The target is a head-tail adaptor protein, or possibly one domain of it, and the binder is an antibody Fv.

Target sequence: MDAGKLDTRVEVRRLTKTADTYGGYTSTTATASTIWAYKRETSGDISQENGKRRRELDIELIVRQKTADTILNTDLLKIENVSGEYRINGKFESDYKYFTTIKATKID

Starting design: VH: EVQLVESGGGLVQPGGSLRLSCAASGFTVSNYEMHWVRQAPGKGLEWVASISLVFNYISYADSVKGRFTISADTSKNTAYLQMNSLRAEDTAVYYCARTLQESIRLEIPGNGIGYWGQGTLVTVSS VL: DIQMTQSPSSLSASVGDRVTITCRASQSIFNFLAWYQQKPGKAPKLLIYSASTLQSGVPSRFSGSRSGTDFTLTISSLQPEDFATYYCQQDFSYQDTFGQGTKVEIK

A model of the two together, with the target as the first chain:
């Protein structure tokens, strides 16, 4: 991994449940951290405009292994200057030593 | 106001065991990555182990893996290093340390080790 | 494992000198490097984290820089209180690694 490739700023958004005084829970989403990643589009043939939208909907983020281990599979990802949030599909070993590939899908 | 106070060091024979304690004040240990770093007399710093309770991960240096166990007790706000099967080369001052930022608020790049205890001496000798 | 090779192992300098200490990583660690100062009988003190960010309370004569896998700590004008041993440390991987240290002696 080239040092200059971690150029994508990503906000990690976390749902937190807080017990209320009535025996239920209040749920809030807040920024858990802000990280740097290498964003990679999912490979595939693009023969239509729908194929371009699929690339924007499905992405890979390559991040430092220690960083990936601080991100919960239930966290949402907000990429700087990109509308909408992404849900995490899974975390996978990267071909790059000390890195993890996070596969995510846009939810709006 | 952040303080880390190590205790439990002493003289022990090879093959013996010791448990080091790191009493913390001014912060909650479960919110930070905690470290043990040692320094043999006249030598450089050697990282030993780290723990993050929030993300439930523990890491050890190869030189101590299988012999040492890092842990923390949130009710006592204390980190521990259980050292078994001690060897002469384990003789060192052991520092307890805490990162600058909370584990949940990890930001790229880096989270340097900002707070250190005074150290406790462990001597392994016949 | 990521190895940190620090040089020189020791140096002597006069008050007012510009002092440079170098640390080389065995692979890319981006900016995940910190510099520490340790005086005899004391715990280490964090000087610089993220390769170039000065810790609060550290004099501005200290600076850090990166060129690829080479990292440099510079003391622009050495002071008597800067007599100490300096260590670099990577925190890119789970296996943290310190350099061997550089002892700075003031003539």
């Amino acid at each position: 991994m080239d040092a200059g490739k971690l150029d994508t700023r990503v906000e990690v958004r976390r749902l937190t449940k807080t017990a209320d005084t009535y025996g239920g829970y209040t749920s809030t989403t807040a920024t858990a951290s802000t990280i740097w990643a290498y964003k990679r589009e999912t490979s595939g043939d693009i023969s239509q405009e729908n194929g371009k939208r699929r690339r924007e909907l499905d992405i890979e983020l390559i991040v430092r292994q220690k960083t990936a281990d601080t991100i919960l599979n239930t966290d949402l990802l907000k990429i700087e200057n990109v509308s909408g949030e992404y849900r995490i599909n899974g975390k996978f070993e990267s071909d790059y030593k000390y890195f993890t590939t996070i596969k995510a899908t846009k939810i709006d | 106001e952040v303080q880390l106070v190590e205790s439990g060091g002493g003289l022990v024979q090879p093959g013996g065991s010791l448990r080091l304690s790191c009493a913390a004040s001014g912060f909650t240990v479960s919110n930070y990555e905690m470290h043990w770093v040692r320094q043999a007399p006249g030598k450089g710093l050697e990282w030993v182990a780290s723990i993050s309770l929030v993300f439930n991960y523990i890491s050890y240096a190869d030189s101590v893996k299988g012999r040492f166990t890092i842990s923390a007790d949130t009710s006592k706000n204390t980190a521990y290093l259980q050292m078994n099967s001690l060897r002469a080369e384990d003789t060192a001052v052991y520092y307890c340390a805490r990162t600058l930022q909370e584990s949940i608020r990890l930001e790229i790049p880096g989270n340097g080790i900002g707070y250190w205890g005074q150290g406790t001496l462990v001597t392994v000798s016949s | 494992d990521i190895q940190m090779t620090q040089s020189p192992s020791s140096l002597s300098a006069s008050v007012g000198d510009r002092v440079t200490i170098t640390c080389r990583a065995s692979q890319s660690i981006f900016n995940f490097l910190a510099w520490y100062q340790q005086k005899p009988g004391k715990a280490p003190k964090l000087l610089i984290y993220s390769a170039s960010t000065l810790q609060s309370g550290v004099p501005s004569r200290f600076s850090g820089s990166r060129s690829g896998t080479d990292f440099t700590l510079t003391i622009s004008s050495l002071q008597p209180e800067d007599f100490a041993t300096y260590y670099c440390q990577q925190d890119f991987s789970y296996q943290d690694t310190f350099g061997q240290g550089t002892k700075v002696e003031i003539k």

The site takes in a loop near the target's N-terminus (Asp2 to Leu6), strand residues including Ser33 to Trp36, Arg64 and Phe99, the loop residue Tyr98, and a helical stretch from Gln65 to Thr70. All structures and binding outcomes here come from computation, not measurement.

Numbering runs sequentially along each chain. Binder residues carry VH or VL, and the others belong to the target. Each variant is built on and compared with the template, the best design so far, which stays in place unless a variant improves on it.

## Variant 1

VH Ile108 in CDR-H3 packs against Trp36, and the backbone of VL Asp91 in CDR-L3 hydrogen-bonds to Arg64 and Lys66. What does VH I108G/VL D91L do?

Prediction: Computed binding goes down, and no reliable pose emerges. Glycine removes a packing side chain and leucine removes a charge near two basic residues, so either could be responsible.

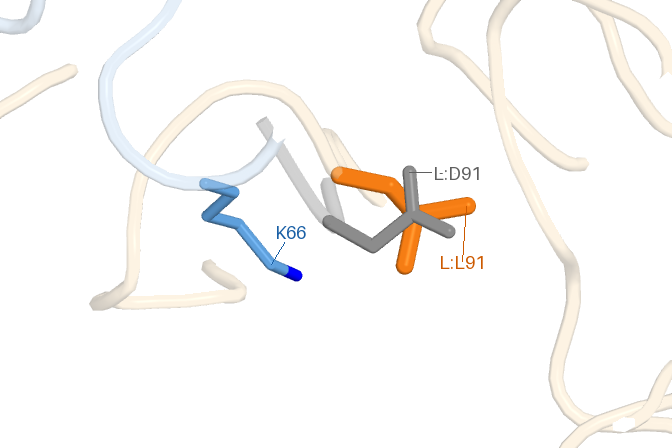
VL D91L near Lys66, with the old side chain gray, the new one orange and the target blue, as in all close-ups. The close-ups each come from a single predicted structure, whose polar contacts are dashed; the text goes by what most predictions agree on, which may be fewer bonds.

## Variant 2

VL Phe92 packs against Arg64, Tyr98 and Phe99, and its backbone hydrogen-bonds to Arg64. How does VL F92R fare?

Prediction: Computed binding goes down, leaving the pose uncertain. Arginine probably suits this aromatic patch poorly and brings a like charge close to Arg64.

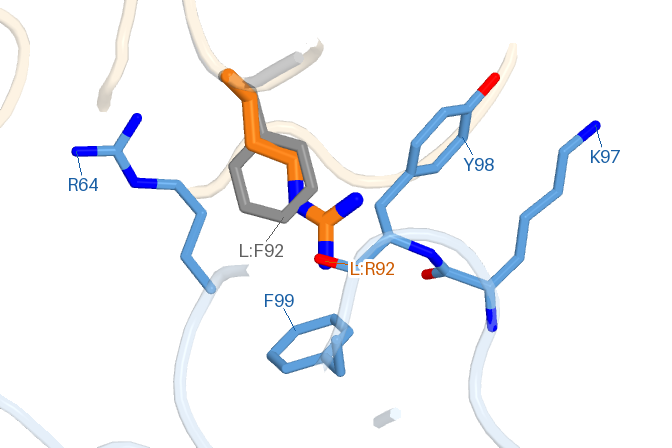
VL F92R overlaid on the earlier pose, with Arg64, Tyr98 and Phe99.

## Variant 3

VL Ser28 in CDR-L1 only grazes Met1 and Ala3. What follows from VL S28N?

Prediction: Computed binding goes down, and the complex cannot be modelled with confidence. Such faint contacts do not explain the loss.

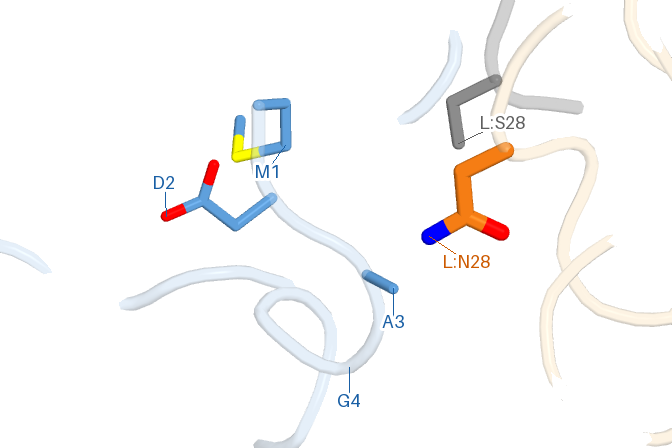
VL S28N beside Met1 to Gly4.

## Variant 4

VH Ile108 rests against Trp36. What happens when VH I108F puts a ring there?

Prediction: Computed binding goes down, with no dependable pose. Aromatic rings can stack, but this space may fit the smaller, branched isoleucine better.

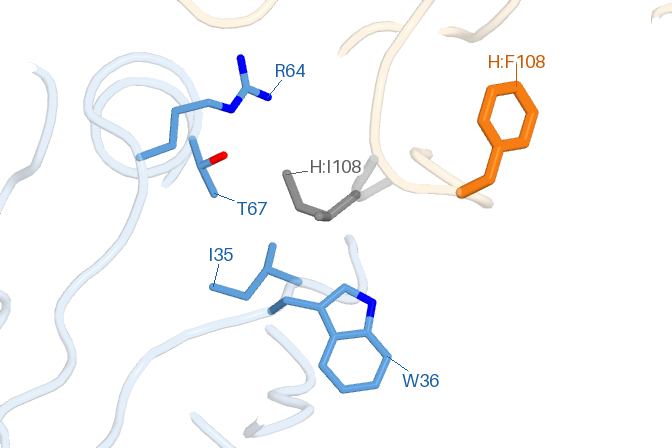
VH I108F overlaid on the earlier pose, with Ile35, Trp36, Arg64 and Thr67.

## Variant 5

VH Ile104 in CDR-H3 brushes Arg14, Ala32 and Ser33, while VL Phe32 in CDR-L1 packs against Arg64. What is the effect of VH I104D/VL F32K?

Prediction: Computed binding goes down and the pose is unresolved. Lysine may be repelled by Arg64, though the aspartate could also contribute.

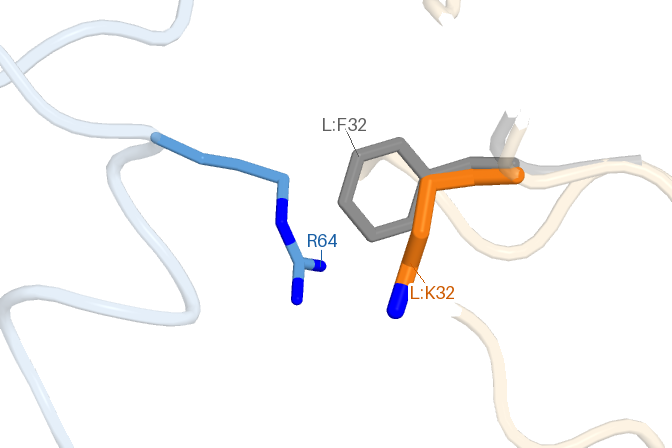
VL F32K overlaid on the earlier pose, with Arg64.

## Variant 6

VL F32Q replaces the same ring on Arg64 with a neutral amide. How does it compare?

Prediction: Again computed binding goes down, without a trustworthy pose. No charge is added, which suggests that Arg64 needs a largely nonpolar surface to lie against.

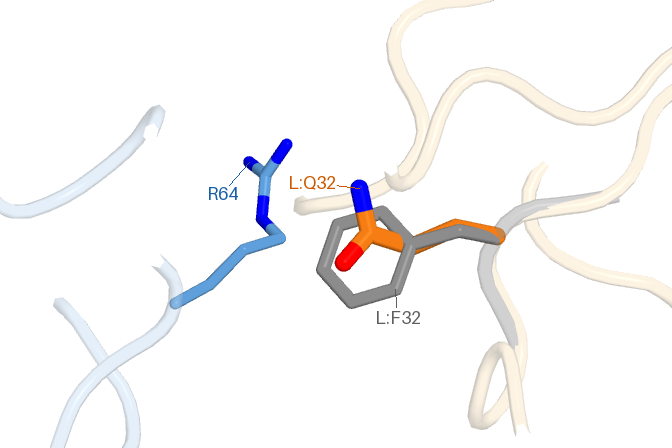
VL F32Q overlaid on the earlier pose, with Arg64.

## Variant 7

VL Gln27 in CDR-L1 packs against Tyr98. What does shortening it with VL Q27S do?

Prediction: Computed binding goes up, and this variant becomes the template. The serine hardly reaches Tyr98, and the pose shifts. VH Tyr57 now packs against and hydrogen-bonds to Lys66, and VH Arg105 pairs backbone to backbone with Thr34. VL Phe30 loses its packing on Ala3, and VL Tyr94 its packing on Gln65. The shorter side chain may let the Fv settle with VH better engaged.

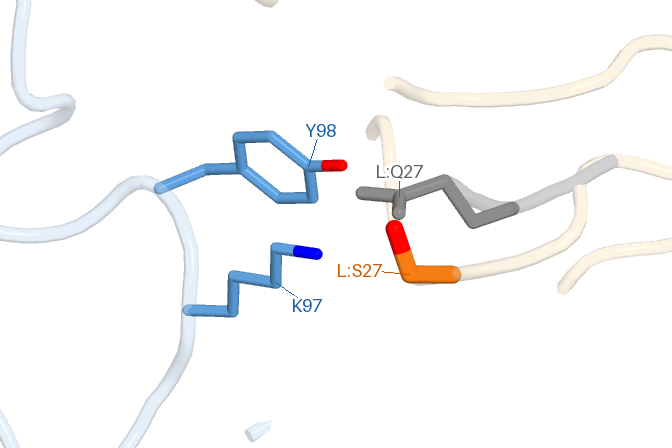
VL Q27S beside Lys97 and Tyr98.

## Variant 8

VH Arg105 in CDR-H3 makes that backbone hydrogen bond with Thr34. How does VH R105M fare?

Prediction: Computed binding goes down sharply, and no convincing pose remains. Methionine could make the same backbone bond, so the contacts leave this unexplained.

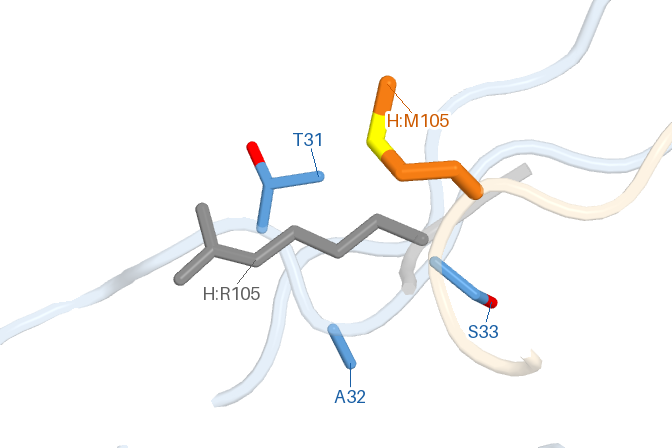
VH R105M overlaid on the earlier pose, with Thr31, Ala32 and Ser33.

## Variant 9

VL Phe32 still packs against Arg64. What comes of VL F32L?

Prediction: Computed binding is about unchanged, so the template stays. Leucine packs against Leu6, Arg64 and Phe99 in a shifted pose. VH Glu33 gains a salt bridge to Lys66, and VH Ile104 packs on Ser33 and takes over the backbone pairing with Thr34. VH Tyr57 loses its hydrogen bond to Lys66, and VH Leu106 its packing on Thr34. Nonpolar bulk at this position seems to matter more than a ring.

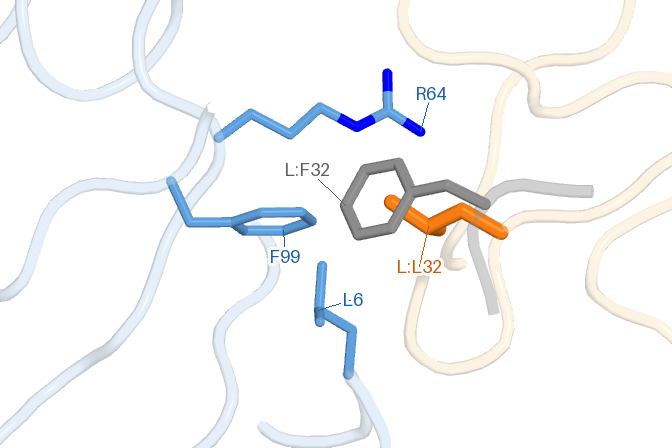
VL F32L with Leu6, Arg64 and Phe99, the old binder overlaid on the new pose.

## Variant 10

VH Tyr57 in CDR-H2 packs against and hydrogen-bonds to Lys66. VL Tyr94 in CDR-L3 packs against Lys66 and Asp69 and hydrogen-bonds to the latter. What does VH Y57W/VL Y94N do?

Prediction: Computed binding goes down steeply, with the pose in doubt. Tryptophan lacks the hydroxyl and asparagine lacks the reach, so either may disturb the hold on the helix.

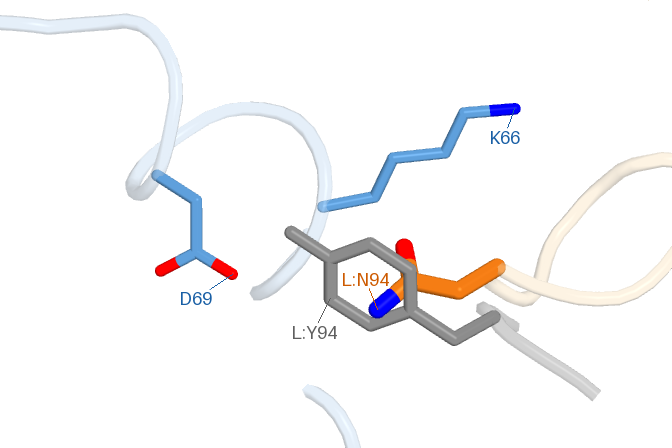
VL Y94N beside Lys66 and Asp69.

## Variant 11

VL Ser93 in CDR-L3 lies against Tyr98. What is the effect of VL S93Y?

Prediction: Computed binding goes down by a wide margin, and no firm pose is found. There is probably too little room for a large side chain.

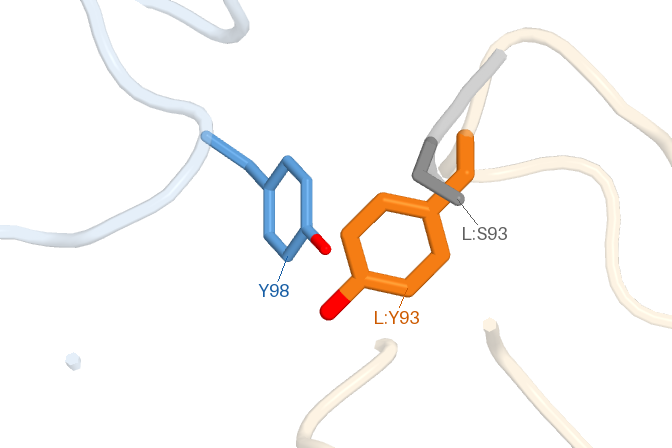
VL S93Y beside Tyr98.

## Variant 12

VH Glu107 in CDR-H3 forms a salt bridge with Arg64, hydrogen-bonds to Thr67 and packs against Trp36 and Arg64. Its backbone bonds to Thr34 and Trp36. How does VH E107Q compare?

Prediction: Computed binding goes down heavily, and the placement is unreliable. Glutamine keeps nearly the same shape, which points to the lost negative charge.

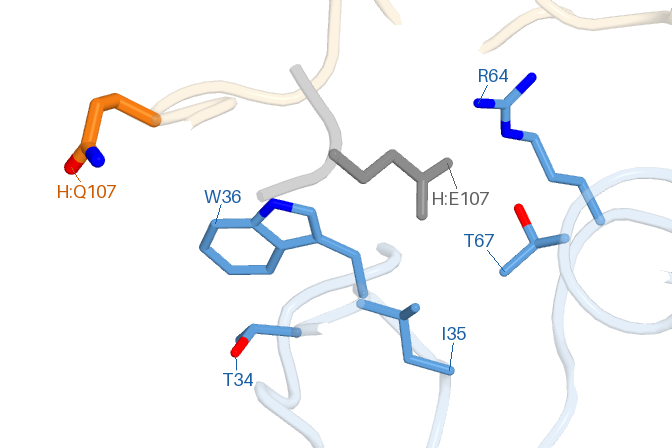
VH E107Q overlaid on the earlier pose, with Thr34, Trp36, Arg64 and Thr67.

## Variant 13

VL Phe30 in CDR-L1 packs against Met1, Gly4, Lys5, Leu6 and Phe99. What follows from VL F30E?

Prediction: Computed binding goes up, making this the template. Glutamate still packs against Gly4, Leu6 and Phe99, and it hydrogen-bonds to the backbone of Lys5 and Leu6. VH Glu33 gains a salt bridge to Lys66, VH Glu107 trades packing on Arg64 for Ile35, and VL Ile2 loses a backbone bond to Tyr98. The target's loop may prefer a less bulky neighbor and a polar partner for its backbone.

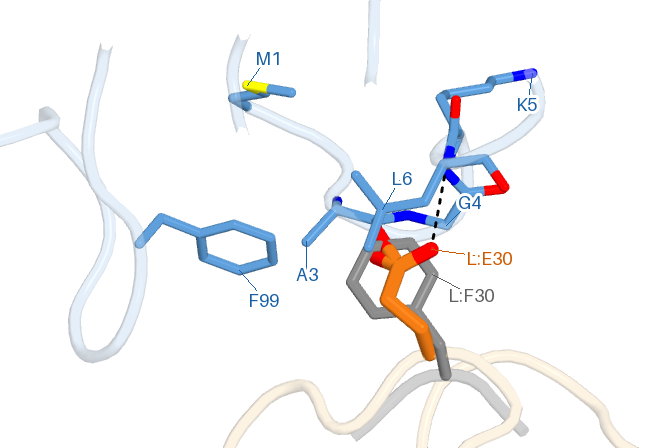
VL F30E with Gly4, Lys5, Leu6 and Phe99.

## Variant 14

VL Ser93 touches Tyr98, while VL Tyr94 packs against Lys66 and hydrogen-bonds to Asp69. What does VL S93R/Y94H do?

Prediction: Computed binding goes down markedly, with no credible pose. Arginine may crowd Tyr98, or histidine may fall short of Asp69; the two effects cannot be separated.

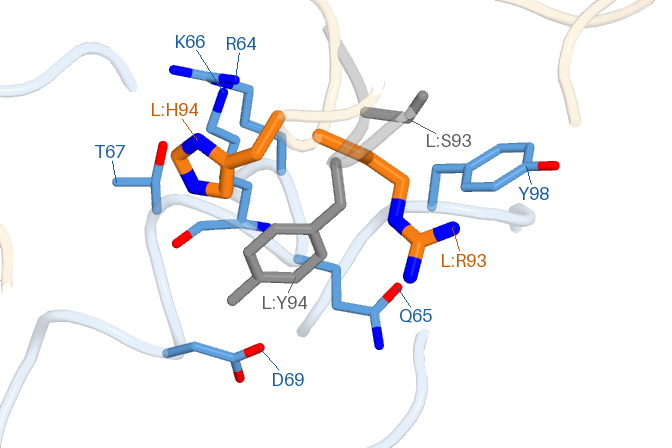
VL S93R/Y94H overlaid on the earlier pose, with Lys66, Asp69 and Tyr98.

## Variant 15

VH Phe55 in CDR-H2 packs against Thr70. VL Glu30 packs against Gly4, Leu6 and Phe99 and bonds to the backbone of Lys5 and Leu6. How does VH F55D/VL E30P fare?

Prediction: Computed binding holds about level, and the template is kept. The aspartate makes no lasting contact, and proline keeps the packing without the hydrogen bonds. VL Phe92 loses its backbone bond to Arg64, while VL Arg66 gains a bond to the backbone of Gly4, which may compensate. Neither replaced side chain appears indispensable.

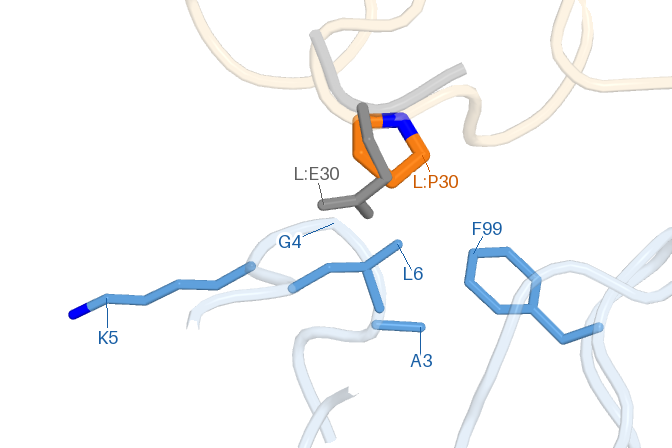
VL E30P with Gly4, Lys5, Leu6 and Phe99.

## Variant 16

VL Phe32 packs against Arg64, and the backbone of VL Asp91 hydrogen-bonds to it. What comes of VL F32Y/D91S?

Prediction: Computed binding goes up, and both changes enter the template. Tyrosine and serine preserve those contacts. VH Leu106 moves its packing from Thr34 to Ile35, while VH Glu107 does the reverse and gains a backbone bond to Trp36. VH Arg105 loses its pairing with Thr34. The gain may reflect this reseating of CDR-H3, but neither change can be credited alone.

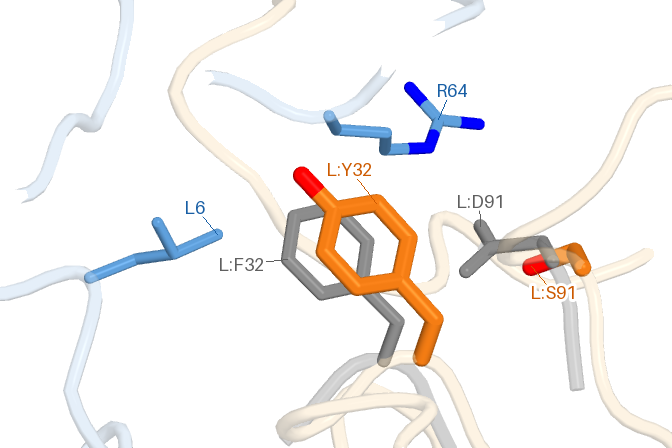
VL F32Y/D91S with Leu6 and Arg64.

## What the target favors

The best design is variant 16, which carries VL Q27S/F30E/F32Y/D91S and the original VH. Its computed binding is far above that of the start, and its interface is modelled with confidence.

Final design: VH: EVQLVESGGGLVQPGGSLRLSCAASGFTVSNYEMHWVRQAPGKGLEWVASISLVFNYISYADSVKGRFTISADTSKNTAYLQMNSLRAEDTAVYYCARTLQESIRLEIPGNGIGYWGQGTLVTVSS VL: DIQMTQSPSSLSASVGDRVTITCRASSSIENYLAWYQQKPGKAPKLLIYSASTLQSGVPSRFSGSRSGTDFTLTISSLQPEDFATYYCQQSFSYQDTFGQGTKVEIK

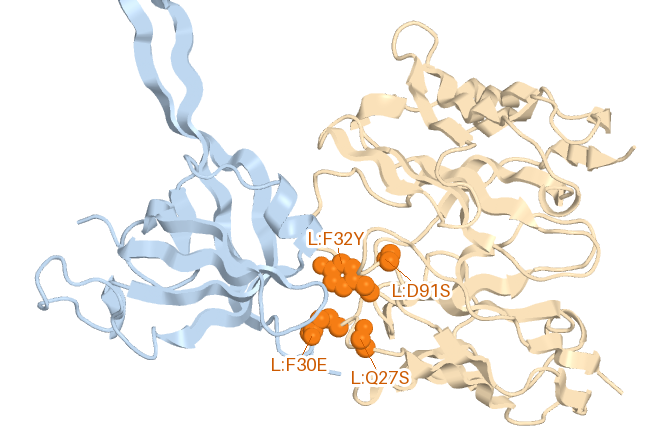
The final complex, with the target pale blue, the binder pale orange and the changed side chains as orange spheres.

Around Arg64, Tyr98 and Phe99, the predictions favor an aromatic residue at VL 92, a largely nonpolar one at VL 32, and small serines at VL 27 and 93. VL 91 bonds to Arg64 through its backbone and accepts serine alongside VL Tyr32. At the N-terminal loop, glutamate at VL 30 is favored over phenylalanine, although proline is tolerated together with VH F55D.

On the helix, the modelled interface uses VH Glu33 and VH Tyr57 to hold Lys66, and VL Tyr94 to span Lys66 and Asp69. Along Thr34 to Trp36, it uses VH Leu106 for packing and VH Glu107 for backbone bonds. The predictions favor keeping that glutamate, even though its salt bridge is not among the final contacts, along with VH Arg105, VH Ile108 and VL Ser28.

They disfavor positive charge beside Arg64, a polar amide at VL 32, extra bulk at VL 93 or VH 108 and, less certainly, shorter side chains at VL 94.